# Reading an interface: a minibinder against a JAB domain-containing protein

The target is a JAB domain-containing protein from Chloroflexota, and the sequence shown may be only one domain of it.

Target sequence: MPILMLRRRQELGGSGRPVRSAFHGTPRGCESRSEQLERNELHMEVSLSRHPIPYQLPLGSDGYERIVADGTIASKQLLVFLSHDVYDFIRAQSREYAPQEIGGVLLGQYCIDNDTKFVIVPTAVACDLGSATPVSIQFPPEFWQQVEEVHTSEFPGLLRIGPYHSHPGYGVNPSGTDHATILGAFSKPHHISLIYDPHADQIGYTCWDDGALKPPSGCFVYEHREPEDLVKQLMDARPD

The binder is a 77-residue minibinder.

Starting design: SEEEDKKIFEELKKELLEEANKLIKIVRDNPDISQKEKNKLGKELRKKYQELFKKVPEKHKDDFQVVYLNHLVKIVF

Computed backbone of the complex, before any changes:
């Protein structure tokens, strides 16, 4: 089982209820706007900028059964390697809930190999539906707490790589609201945003380059022979 | 100078492309080649790249990397 996230509904801590369903529960009381902002800022502070760590580029590496490219590499900007299991999960989640938007947070590692910077994304934390307009998603505070809990207990050493969400029939370009959400929570060099449109079966990415959102240099979907070993290697590559 | 740096870059790029095209031809000439063997050929290009990259003038290192990556993809896919 290469992605622990795919079993979150039934497997999270043995509590009996999926944490995603618990986010439909009531936030206790009406928090002030100032308290809400401080809570969000704390989660953002945990997602601090990090240097890329030395790690071998997946292209040409042993252990990968397949890697599929999404175009020509046009610049030295960030490369993105997304697990096939995460890709399939996002597609299935998107189709199940269409026309409602779904989303979550990608977890992975920020790497460098001979001056080539890249991210590898072996897993993600799925959210139950957030507040939705057709072009945006907002994550409730309880989801950010869930991300922190999953991150620290199951994936220590990985980073929050960025949000994903779906645009059922709206294409894969970020909206103005999506852009504002990215700026507010995911503004570091290792951050990306993933948008999937289940009607078009299209995926789109954005990443940061010196304060501007741009497409990544290249995007890949990988299958690894030993996905749990890869996750462990990525966690151990940033030992702290 | 900028002209000398560009000349050095073009010479190093030529060396890289000679190795890359040799390895790409092996892949093209052997349609049943295994992924393990493609990865081995990719490692050969990586070794050549690492050797040459050290000599690339700083302003041209990004362009050299892009050339390498686009040819590596042609070997390992």
């Amino acid at each position: 089982m290469p992605i622990l996230m795919l079993r979150r509904r039934q497997e999270l801590g043995g509590s009996g209820r999926p944490v995603r369903s618990a986010f439909h529960g009531t936030p206790r009381g009406c928090e002030s706007r100032s308290e809400q902002l401080e809570r969000n800022e704390l989660h953002m502070e945990v997602s601090l900028s990090r240097h890329p760590i030395p790690y071998q580029l997946p292209l040409g590496s042993d252990g990968y059964e397949r890697i599929v490219a999404d175009g020509t590499i046009a610049s030295k900007q960030l490369l993105v390697f997304l697990s096939h299991d995460v890709y399939d999960f996002i597609r299935a989640q998107s189709r199940e809930y269409a026309p409602q938007e779904i989303g979550g947070v990608l977890l992975g590692q920020y790497c460098i190999d001979n001056d080539t910077k890249f991210v590898i994304v072996p897993t993600a934390v799925a959210c139950d539906l957030g507040s939705a307009t057709p072009v945006s998603i907002q994550f409730p505070p309880e989801f950010w707490q869930q991300v922190e809990e999953v991150h620290t207990s199951e994936f220590p050493g990985l980073l929050r790589i960025g949000p994903y969400h779906s645009h059922p029939g709206y294409g894969v370009n970020p909206s103005g609201t999506d852009h504002a959400t990215i700026l507010g929570a995911f503004s570091k060099p290792h951050h990306i945003s993933l948008i999937y449109d289940p009607h078009a079966d299209q995926i789109g990415y954005t990443c940061w380059d010196d304060g501007a959102l741009k497409p990544p240099s290249g995007c890949f979907v990988y299958e690894h022979r030993e996905p749990e070993d890869l996750v462990k290697q990525l966690m151990d590559a940033r030992p702290d | 100078s900028e002209e000398e740096d560009k000349k050095i870059f073009e010479e190093l790029k030529k060396e890289l492309l000679e190795e890359a095209n040799k390895l790409i031809k092996i892949v093209r000439d052997n349609p049943d080649i295994s992924q393990k063997e493609k990865n081995k050929l990719g490692k050969e290009l990586r070794k050549k790249y690492q050797e040459l990259f050290k000599k690339v003038p700083e302003k041209h290192k990004d362009d050299f990397q892009v050339v390498y990556l686009n040819h590596l993809v042609k070997i390992v896919f």

The starting design lays its second and third helices against the target. On helix 2, binder Asn39 and Lys43 meet the target loop around Gly60, Ser61 and Asp62, Arg46 pairs with target Asp113, and Gln50 and Phe53 lie by target Asn114 and Asp115. On helix 3, binder Asp62, Gln65 and Val66 face target residues 74 to 76 and Thr116. Leu69 and Asn70 meet target Ile73, Leu72 and Val76 cover target Leu59 and Gly60, and the chain ends with Phe77 on an apolar patch that includes target Ile67 and Ala69.

The structures are computed, not measured, and so are the outcomes: each effect is a model's score for the predicted interface, with no experiment behind it. Each mutant below is compared with the current lead, which at first is the starting design.

## Mutant 1: D62Y and Q65M

Q: Binder positions 62 and 65 sit near each other on helix 3. What happens when Asp62 becomes tyrosine and Gln65 becomes methionine?

A: The mutant is far inferior by the score, and the current lead stays. Before the change, binder Asp62 packs against target Lys76, while Gln65 packs against target Thr116 and hydrogen-bonds to it. Afterwards the model cannot place the binder with confidence, so there are no new contacts to read. A likely factor is lost polarity: Asp62 carries a charge opposite to that of Lys76, and methionine cannot replace glutamine's hydrogen bond. The two mutations are not separated here.

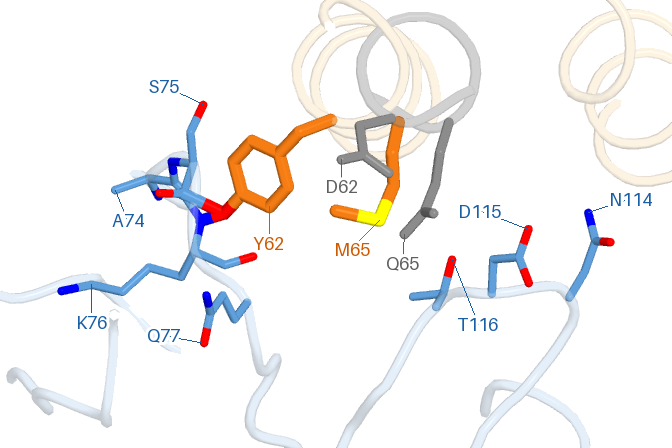
Close-up of D62Y and Q65M, with the old side chains gray, the new ones orange and target residues, including Lys76, Asp115 and Thr116, blue. Each close-up shows one of several predicted models, with close polar atoms joined by dashes; the text counts only contacts that most of the models share.

## Mutant 2: H71S

Q: Binder His71 is also on helix 3. What does a small serine do in its place?

A: It is superior by the score, so H71S is carried forward into a new current lead. Neither the histidine nor the serine makes a steady contact with the target. The visible differences are at neighbors: binder Gln65 and Val66 now also pack against target Lys76. Those contacts accompany the gain, but they do not show how a residue that touches nothing brings it about.

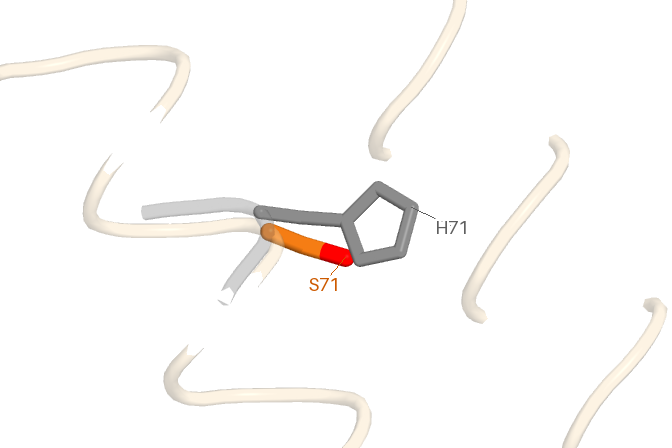
Close-up of H71S, where no target residue is close enough to be drawn.

## Mutant 3: N39S

Q: Binder Asn39 is on helix 2, facing a target loop. Can the shorter serine stand in for it?

A: No: this mutant is far inferior by the score, and the current lead is unchanged. Asn39 packs against target Gly60 and hydrogen-bonds to the backbone of target Ser61 and to target Asp62. With serine, the predicted binder no longer settles in a trustworthy position. Serine is polar too, but shorter, so it probably cannot reach everything that asparagine reaches.

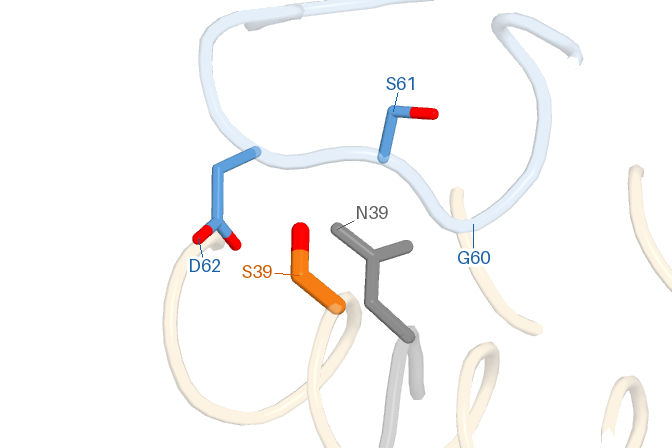
Close-up of N39S, with target Gly60, Ser61 and Asp62.

## Mutant 4: F53R and Q65R

Q: Two arginines arrive together, one replacing Phe53 on helix 2 and the other Gln65 on helix 3. How does the pair fare?

A: The double mutant is superior by the score, and both mutations are carried forward. Phe53 only packs against target Asp115, whereas Arg53 packs there and forms a salt bridge. Arg65 keeps its packing on target Asp115 and Thr116 but gives up the hydrogen bonds that Gln65 made to Thr116 and to the backbone of Asp115. Binder Tyr49 gains packing on Asp115, while binder Asp62 loses its salt bridge with target Lys76. Positive charge beside an acidic residue plausibly helps, though the pair does not reveal each arginine's share.

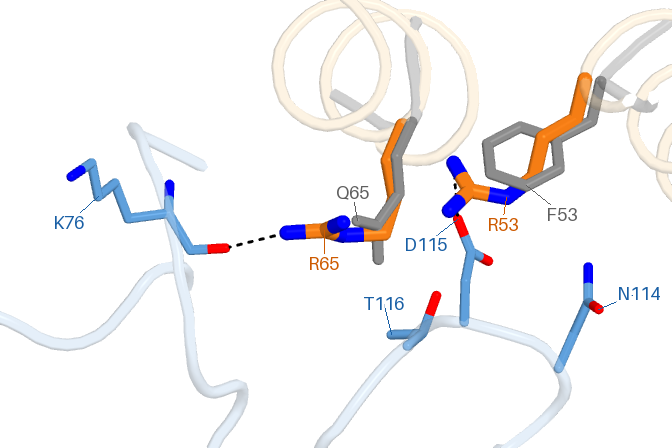
Close-up of F53R and Q65R, with target Lys76, Asn114, Asp115 and Thr116.

## Mutant 5: R65M

Q: Position 65 now holds arginine. What if it becomes methionine, long but uncharged?

A: The mutant is inferior by the score, so Arg65 stays in the current lead. Methionine still packs against target Asp115 and Thr116 and even adds target Lys76. Nearby, binder Gln50 and Asp62 gain contacts, and Tyr49 loses its packing on Asp115. More contacts do not mean a better score here; the likely cost is the loss of a positive charge next to Asp115.

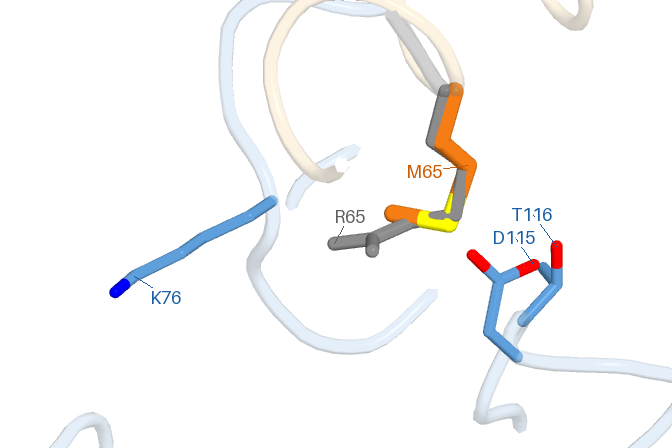
Close-up of R65M, with target Lys76, Asp115 and Thr116.

## Mutant 6: N39S and R65S

Q: Serine now replaces both Asn39 on helix 2 and Arg65 on helix 3. What follows?

A: This double mutant is inferior by the score and is not kept. Ser39 hydrogen-bonds to the backbone of target Gly60, but the bonds Asn39 made to target Ser61 and Asp62 are gone. Ser65 has only slight contact with target Asp115 and Thr116. Binder Tyr49 and Arg53 shift their packing from Asp115 to target Asn114. Both serines are shorter than what they replace, which probably weakens the hold on each side, but the shares cannot be divided.

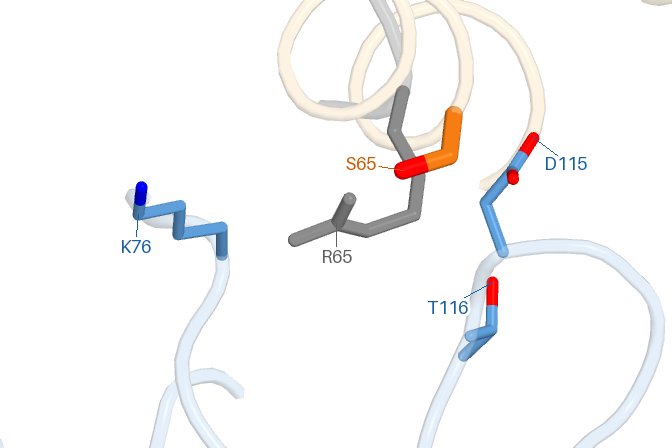
Close-up of R65S, with target Lys76, Asp115 and Thr116.

## Mutant 7: V76A

Q: Binder Val76 lies near the end of helix 3. Is alanine enough there?

A: Alanine is inferior by the score, and valine remains. Val76 packs against target Gly60; Ala76 touches target Leu59 instead. Elsewhere, binder Leu69 loses its packing on target Ile73 and Asn39 its hydrogen bond to target Asp62, although Gln35 and Gln50 each gain a contact. The simplest inference is that alanine offers too little apolar surface at this spot.

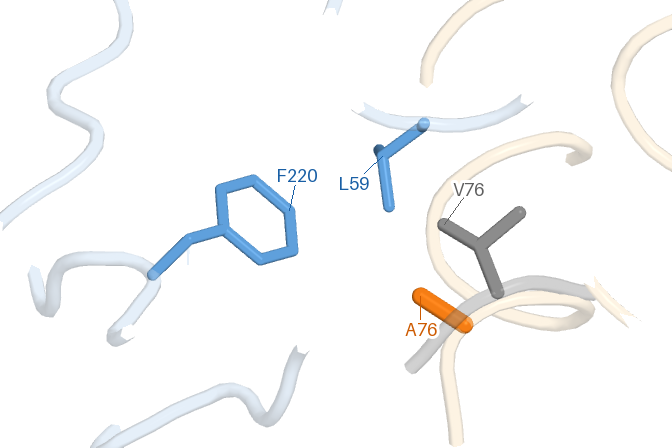
Close-up of V76A, with the old binder laid onto the new pose and target Leu59 and Phe220 drawn.

## Mutant 8: R46D

Q: Binder Arg46, midway along helix 2, is changed to an aspartate. What does reversing its charge do?

A: The result is far inferior by the score, and the current lead holds. Arg46 forms a salt bridge with target Asp113. Asp46 has lost it and only grazes target Asn114, while binder Leu69 also lets go of target Ile73. Placing a negative charge near an acidic residue most likely swaps attraction for repulsion.

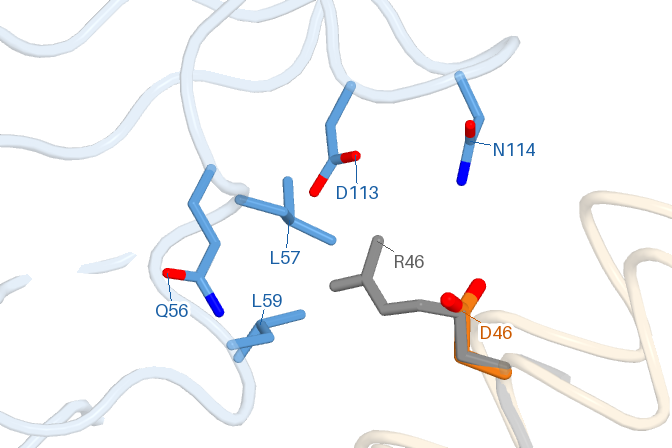
Close-up of R46D, with target Leu57, Leu59, Asp113 and Asn114 among the residues drawn.

## Mutant 9: N39D and V66L

Q: Asn39 becomes aspartate on helix 2, and Val66 becomes leucine on helix 3. Both changes look modest; are they?

A: Together they are far inferior by the score, and neither is kept. In the current lead, Asn39 bonds to target Ser61 and Asp62, and Val66 packs against target Ala74 and Ser75. In the mutant, the binder's position becomes too uncertain to interpret. Aspartate is close to asparagine in size but negatively charged, which should sit badly beside target Asp62. Whether V66L also does harm remains open.

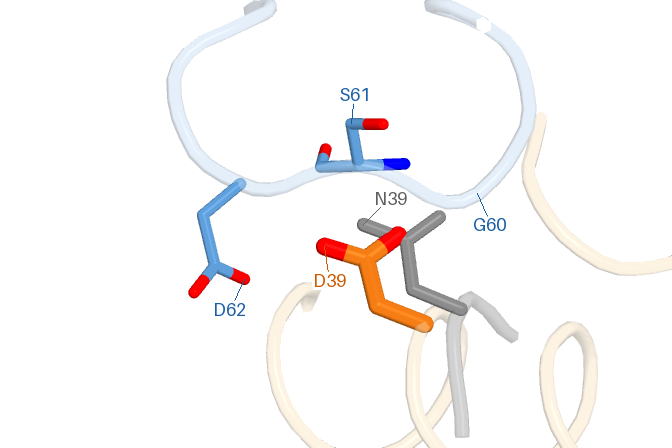
Close-up of N39D, with target Gly60, Ser61 and Asp62.

## Mutant 10: R53E and L72K

Q: Arg53 on helix 2 turns into glutamate, and Leu72 on helix 3 into lysine. What is the effect?

A: The pair is far inferior by the score, so the current lead stands. Arg53 packs against target Asp115 and forms a salt bridge with it; Leu72 packs against target Leu59. Neither replacement has a reliably predicted place at the interface. Each seems a poor chemical match, with a negative charge facing an acid and a positive one facing an apolar leucine, but the blame cannot be assigned to either.

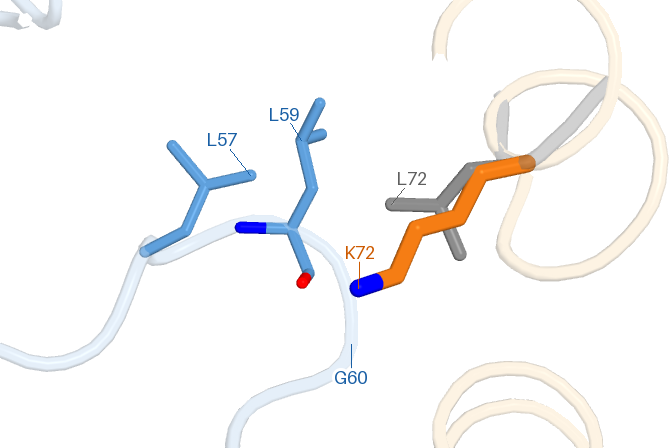
Close-up of L72K, with the variant laid onto the earlier design's pose and target Leu57, Leu59 and Gly60 drawn.

## Mutant 11: K43A and L69Y

Q: Lys43 on helix 2 is cut back to alanine, while Leu69 on helix 3 grows into tyrosine. Does the interface tolerate it?

A: It does not: the mutant is far inferior by the score and is dropped. Lys43 forms a salt bridge with target Asp62, and Leu69 packs against target Ile73. Once both are altered, the model offers no dependable pose. Alanine certainly cannot form that salt bridge, and this may matter, but the larger tyrosine could be equally to blame.

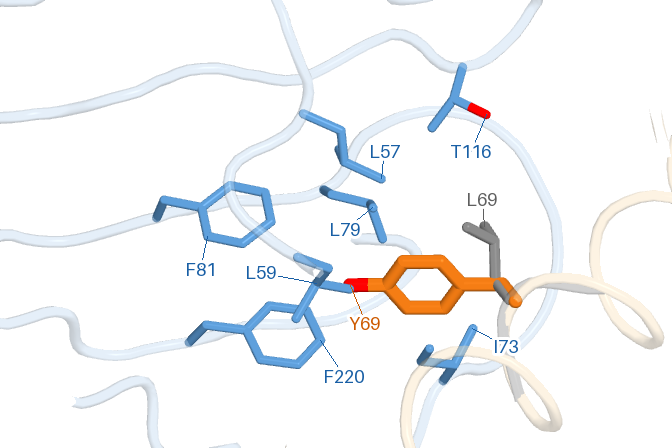
Close-up of L69Y, with the variant laid onto the earlier design's pose and target residues including Leu59, Ile73 and Thr116 drawn.

## Mutant 12: D62E and F77A

Q: Binder Asp62 on helix 3 is lengthened to glutamate, and the terminal Phe77 is trimmed to alanine. What does this pair do?

A: It is far superior by the score, and both mutations enter the new current lead. Asp62 has no steady target contact beforehand. Glu62 hydrogen-bonds to target Ser75 and to the backbone of target Lys76, and packs against Lys76. Phe77 packs against target Ile67, Val68 and Ala69, most of which Ala77 gives up. Binder Arg65 also gains a hydrogen bond to target Thr116. The longer acidic side chain near a lysine is a reasonable source of the gain, but F77A was not tested apart from it.

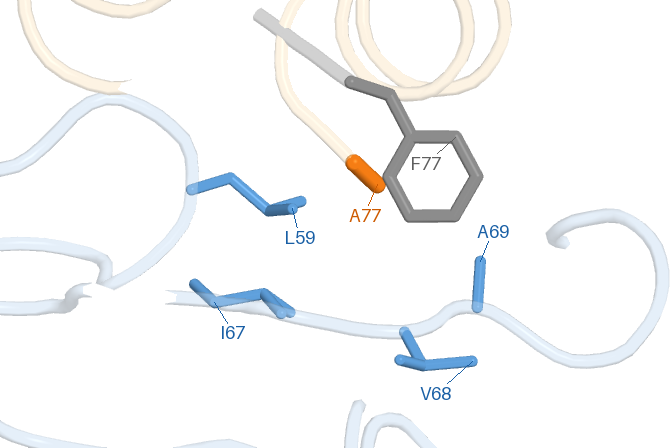
Close-up of F77A, with target Leu59, Ile67, Val68 and Ala69.

## Mutant 13: R46K and R65Q

Q: Arg46 on helix 2 becomes lysine, keeping its charge, and Arg65 on helix 3 becomes glutamine, losing its own. Is this a fair exchange?

A: The mutant is inferior by the score, and the current lead keeps both arginines. Lys46 preserves the salt bridge with target Asp113. Gln65 keeps the hydrogen bond to target Thr116 and adds one to the backbone of target Asp115. Yet binder Glu62 loses its hydrogen bonds to target Ser75 and Lys76. The missing charge beside Asp115 may again be the cost, although R46K cannot be cleared.

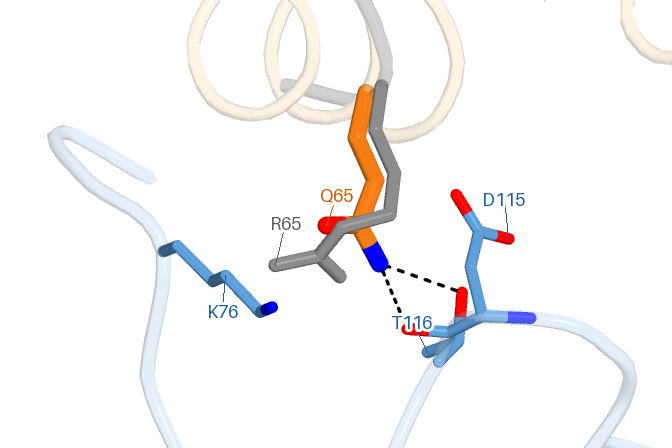
Close-up of R65Q, with target Lys76, Asp115 and Thr116.

## Mutant 14: Q35W and L72Y

Q: Two large aromatic residues come in, tryptophan for Gln35 at the start of helix 2 and tyrosine for Leu72 on helix 3. Does the extra surface pay?

A: The pair is far inferior by the score and is rejected. Trp35 leaves target Glu65 and covers target Arg66, Ile67 and Val68; Tyr72 stays on target Leu59 and adds a hydrogen bond to the backbone of Gly60. However, the whole binder shifts, and Asn39 loses target Gly60 and Ser61 while Tyr49 loses its packing on target Asp115. The added bulk probably forces the move, at the expense of established contacts.

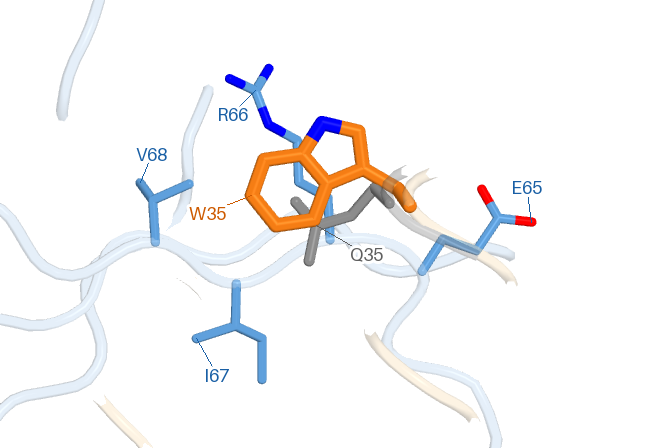
Close-up of Q35W, with the old binder laid onto the new pose and target Glu65, Arg66, Ile67 and Val68 drawn.

## Mutant 15: R53A and V73I

Q: Arg53 on helix 2 is reduced to alanine, and Val73 on helix 3 gains a carbon as isoleucine. Where does that leave the design?

A: It is level with the current lead by the score, so the lead is retained. Ala53 has no steady contact, and the salt bridge with target Asp115 disappears, as do Tyr49's contacts there. Ile73 still packs against target Phe220 but trades target Leu59 for Ile73 of the target. Either the Arg53 salt bridge contributes little, or V73I makes up for its loss; the contacts cannot decide.

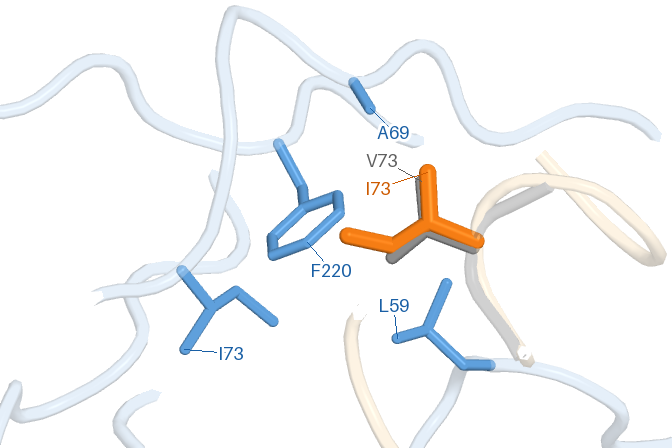
Close-up of V73I, with target Leu59, Ala69, Ile73 and Phe220.

## Mutant 16: Y49R and L69K

Q: Tyr49 on helix 2 becomes arginine, and Leu69 on helix 3 becomes lysine. What do two new positive charges bring?

A: The mutant is far inferior by the score and goes no further. Tyr49 packs against target Asp115 and hydrogen-bonds to it, while Leu69 packs against target Ile73 and Thr116. With both replaced, no binding position is predicted reliably. Arginine near an acid is not an obvious mismatch, so the charged lysine against apolar Ile73 is the likelier problem, though this remains unproven.

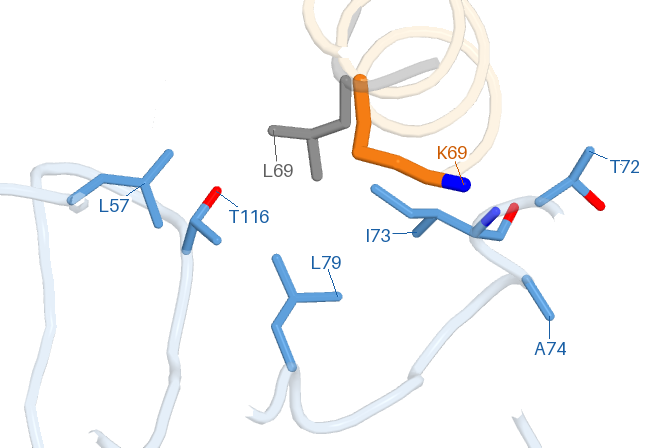
Close-up of L69K, with the variant laid onto the earlier design's pose and target residues including Ile73, Ala74 and Thr116 drawn.

## Mutant 17: V76I

Q: Val76, near the end of helix 3, is enlarged to isoleucine. Is there anything to gain?

A: The mutant is equivalent to the current lead by the score, and valine is kept. Both side chains pack against target Leu59 and Gly60. Isoleucine is equally apolar and only slightly larger, which fits the lack of any real change.

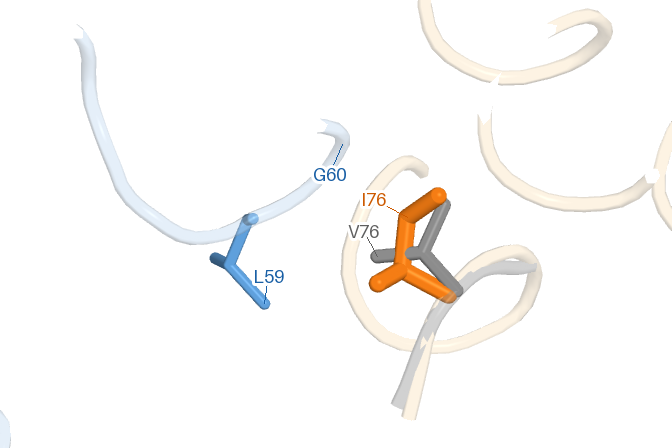
Close-up of V76I, with target Leu59 and Gly60.

## The best design

The overall best is the lead set by D62E and F77A, which also carries H71S, F53R and Q65R. It is far superior to the starting design by the score.

Final design: SEEEDKKIFEELKKELLEEANKLIKIVRDNPDISQKEKNKLGKELRKKYQELRKKVPEKHKEDFRVVYLNSLVKIVA

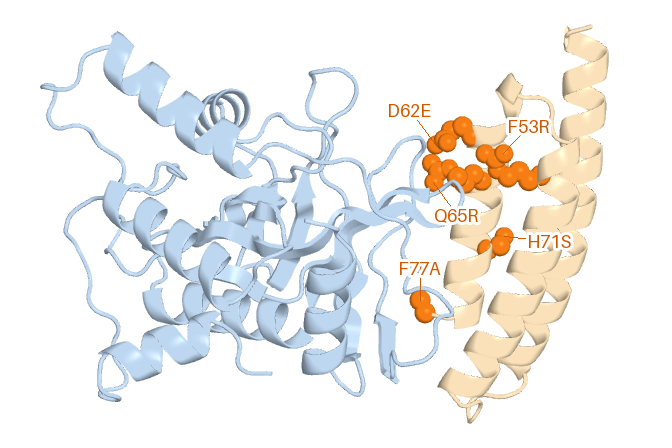
The whole final complex, with the target pale blue, the binder pale orange and the side chains that differ from the start shown as orange spheres.

## What this target wants from a binder

The predictions favor positive charge on helix 2 facing the target's acidic residues. Arginine at 46 pairs with target Asp113, and reversing its charge is very costly; lysine keeps the pairing but was tested only alongside R65Q. Lysine at 43 pairs with target Asp62, and its removal was tried only together with L69Y. Asparagine at 39 suits the loop at target Gly60 to Asp62: serine alone fails badly, and aspartate fares no better in company with V66L.

On helix 3, arginine at 65 is favored near target Asp115 and Thr116. Methionine alone is worse, and serine and glutamine each appear in weaker pairs. Glutamate at 62 reaches target Ser75 and Lys76 and arrives with the largest gain, shared with F77A. Arginine at 53 looks optional, since alanine there costs nothing when paired with V73I.

The apolar stretch calls for fitted, uncharged side chains. Valine or isoleucine serves at 76, while alanine is too small. Leucine at 69 and 72 is the safe choice, because every replacement tried there belongs to a pair that fails badly.

What to avoid is negative charge facing target Asp62, Asp113 or Asp115, lysine against target Leu59 or Ile73, and bulk that shifts the whole binder. A higher count of contacts is not a reliable guide, and H71S shows that a residue away from the interface can still matter to the prediction.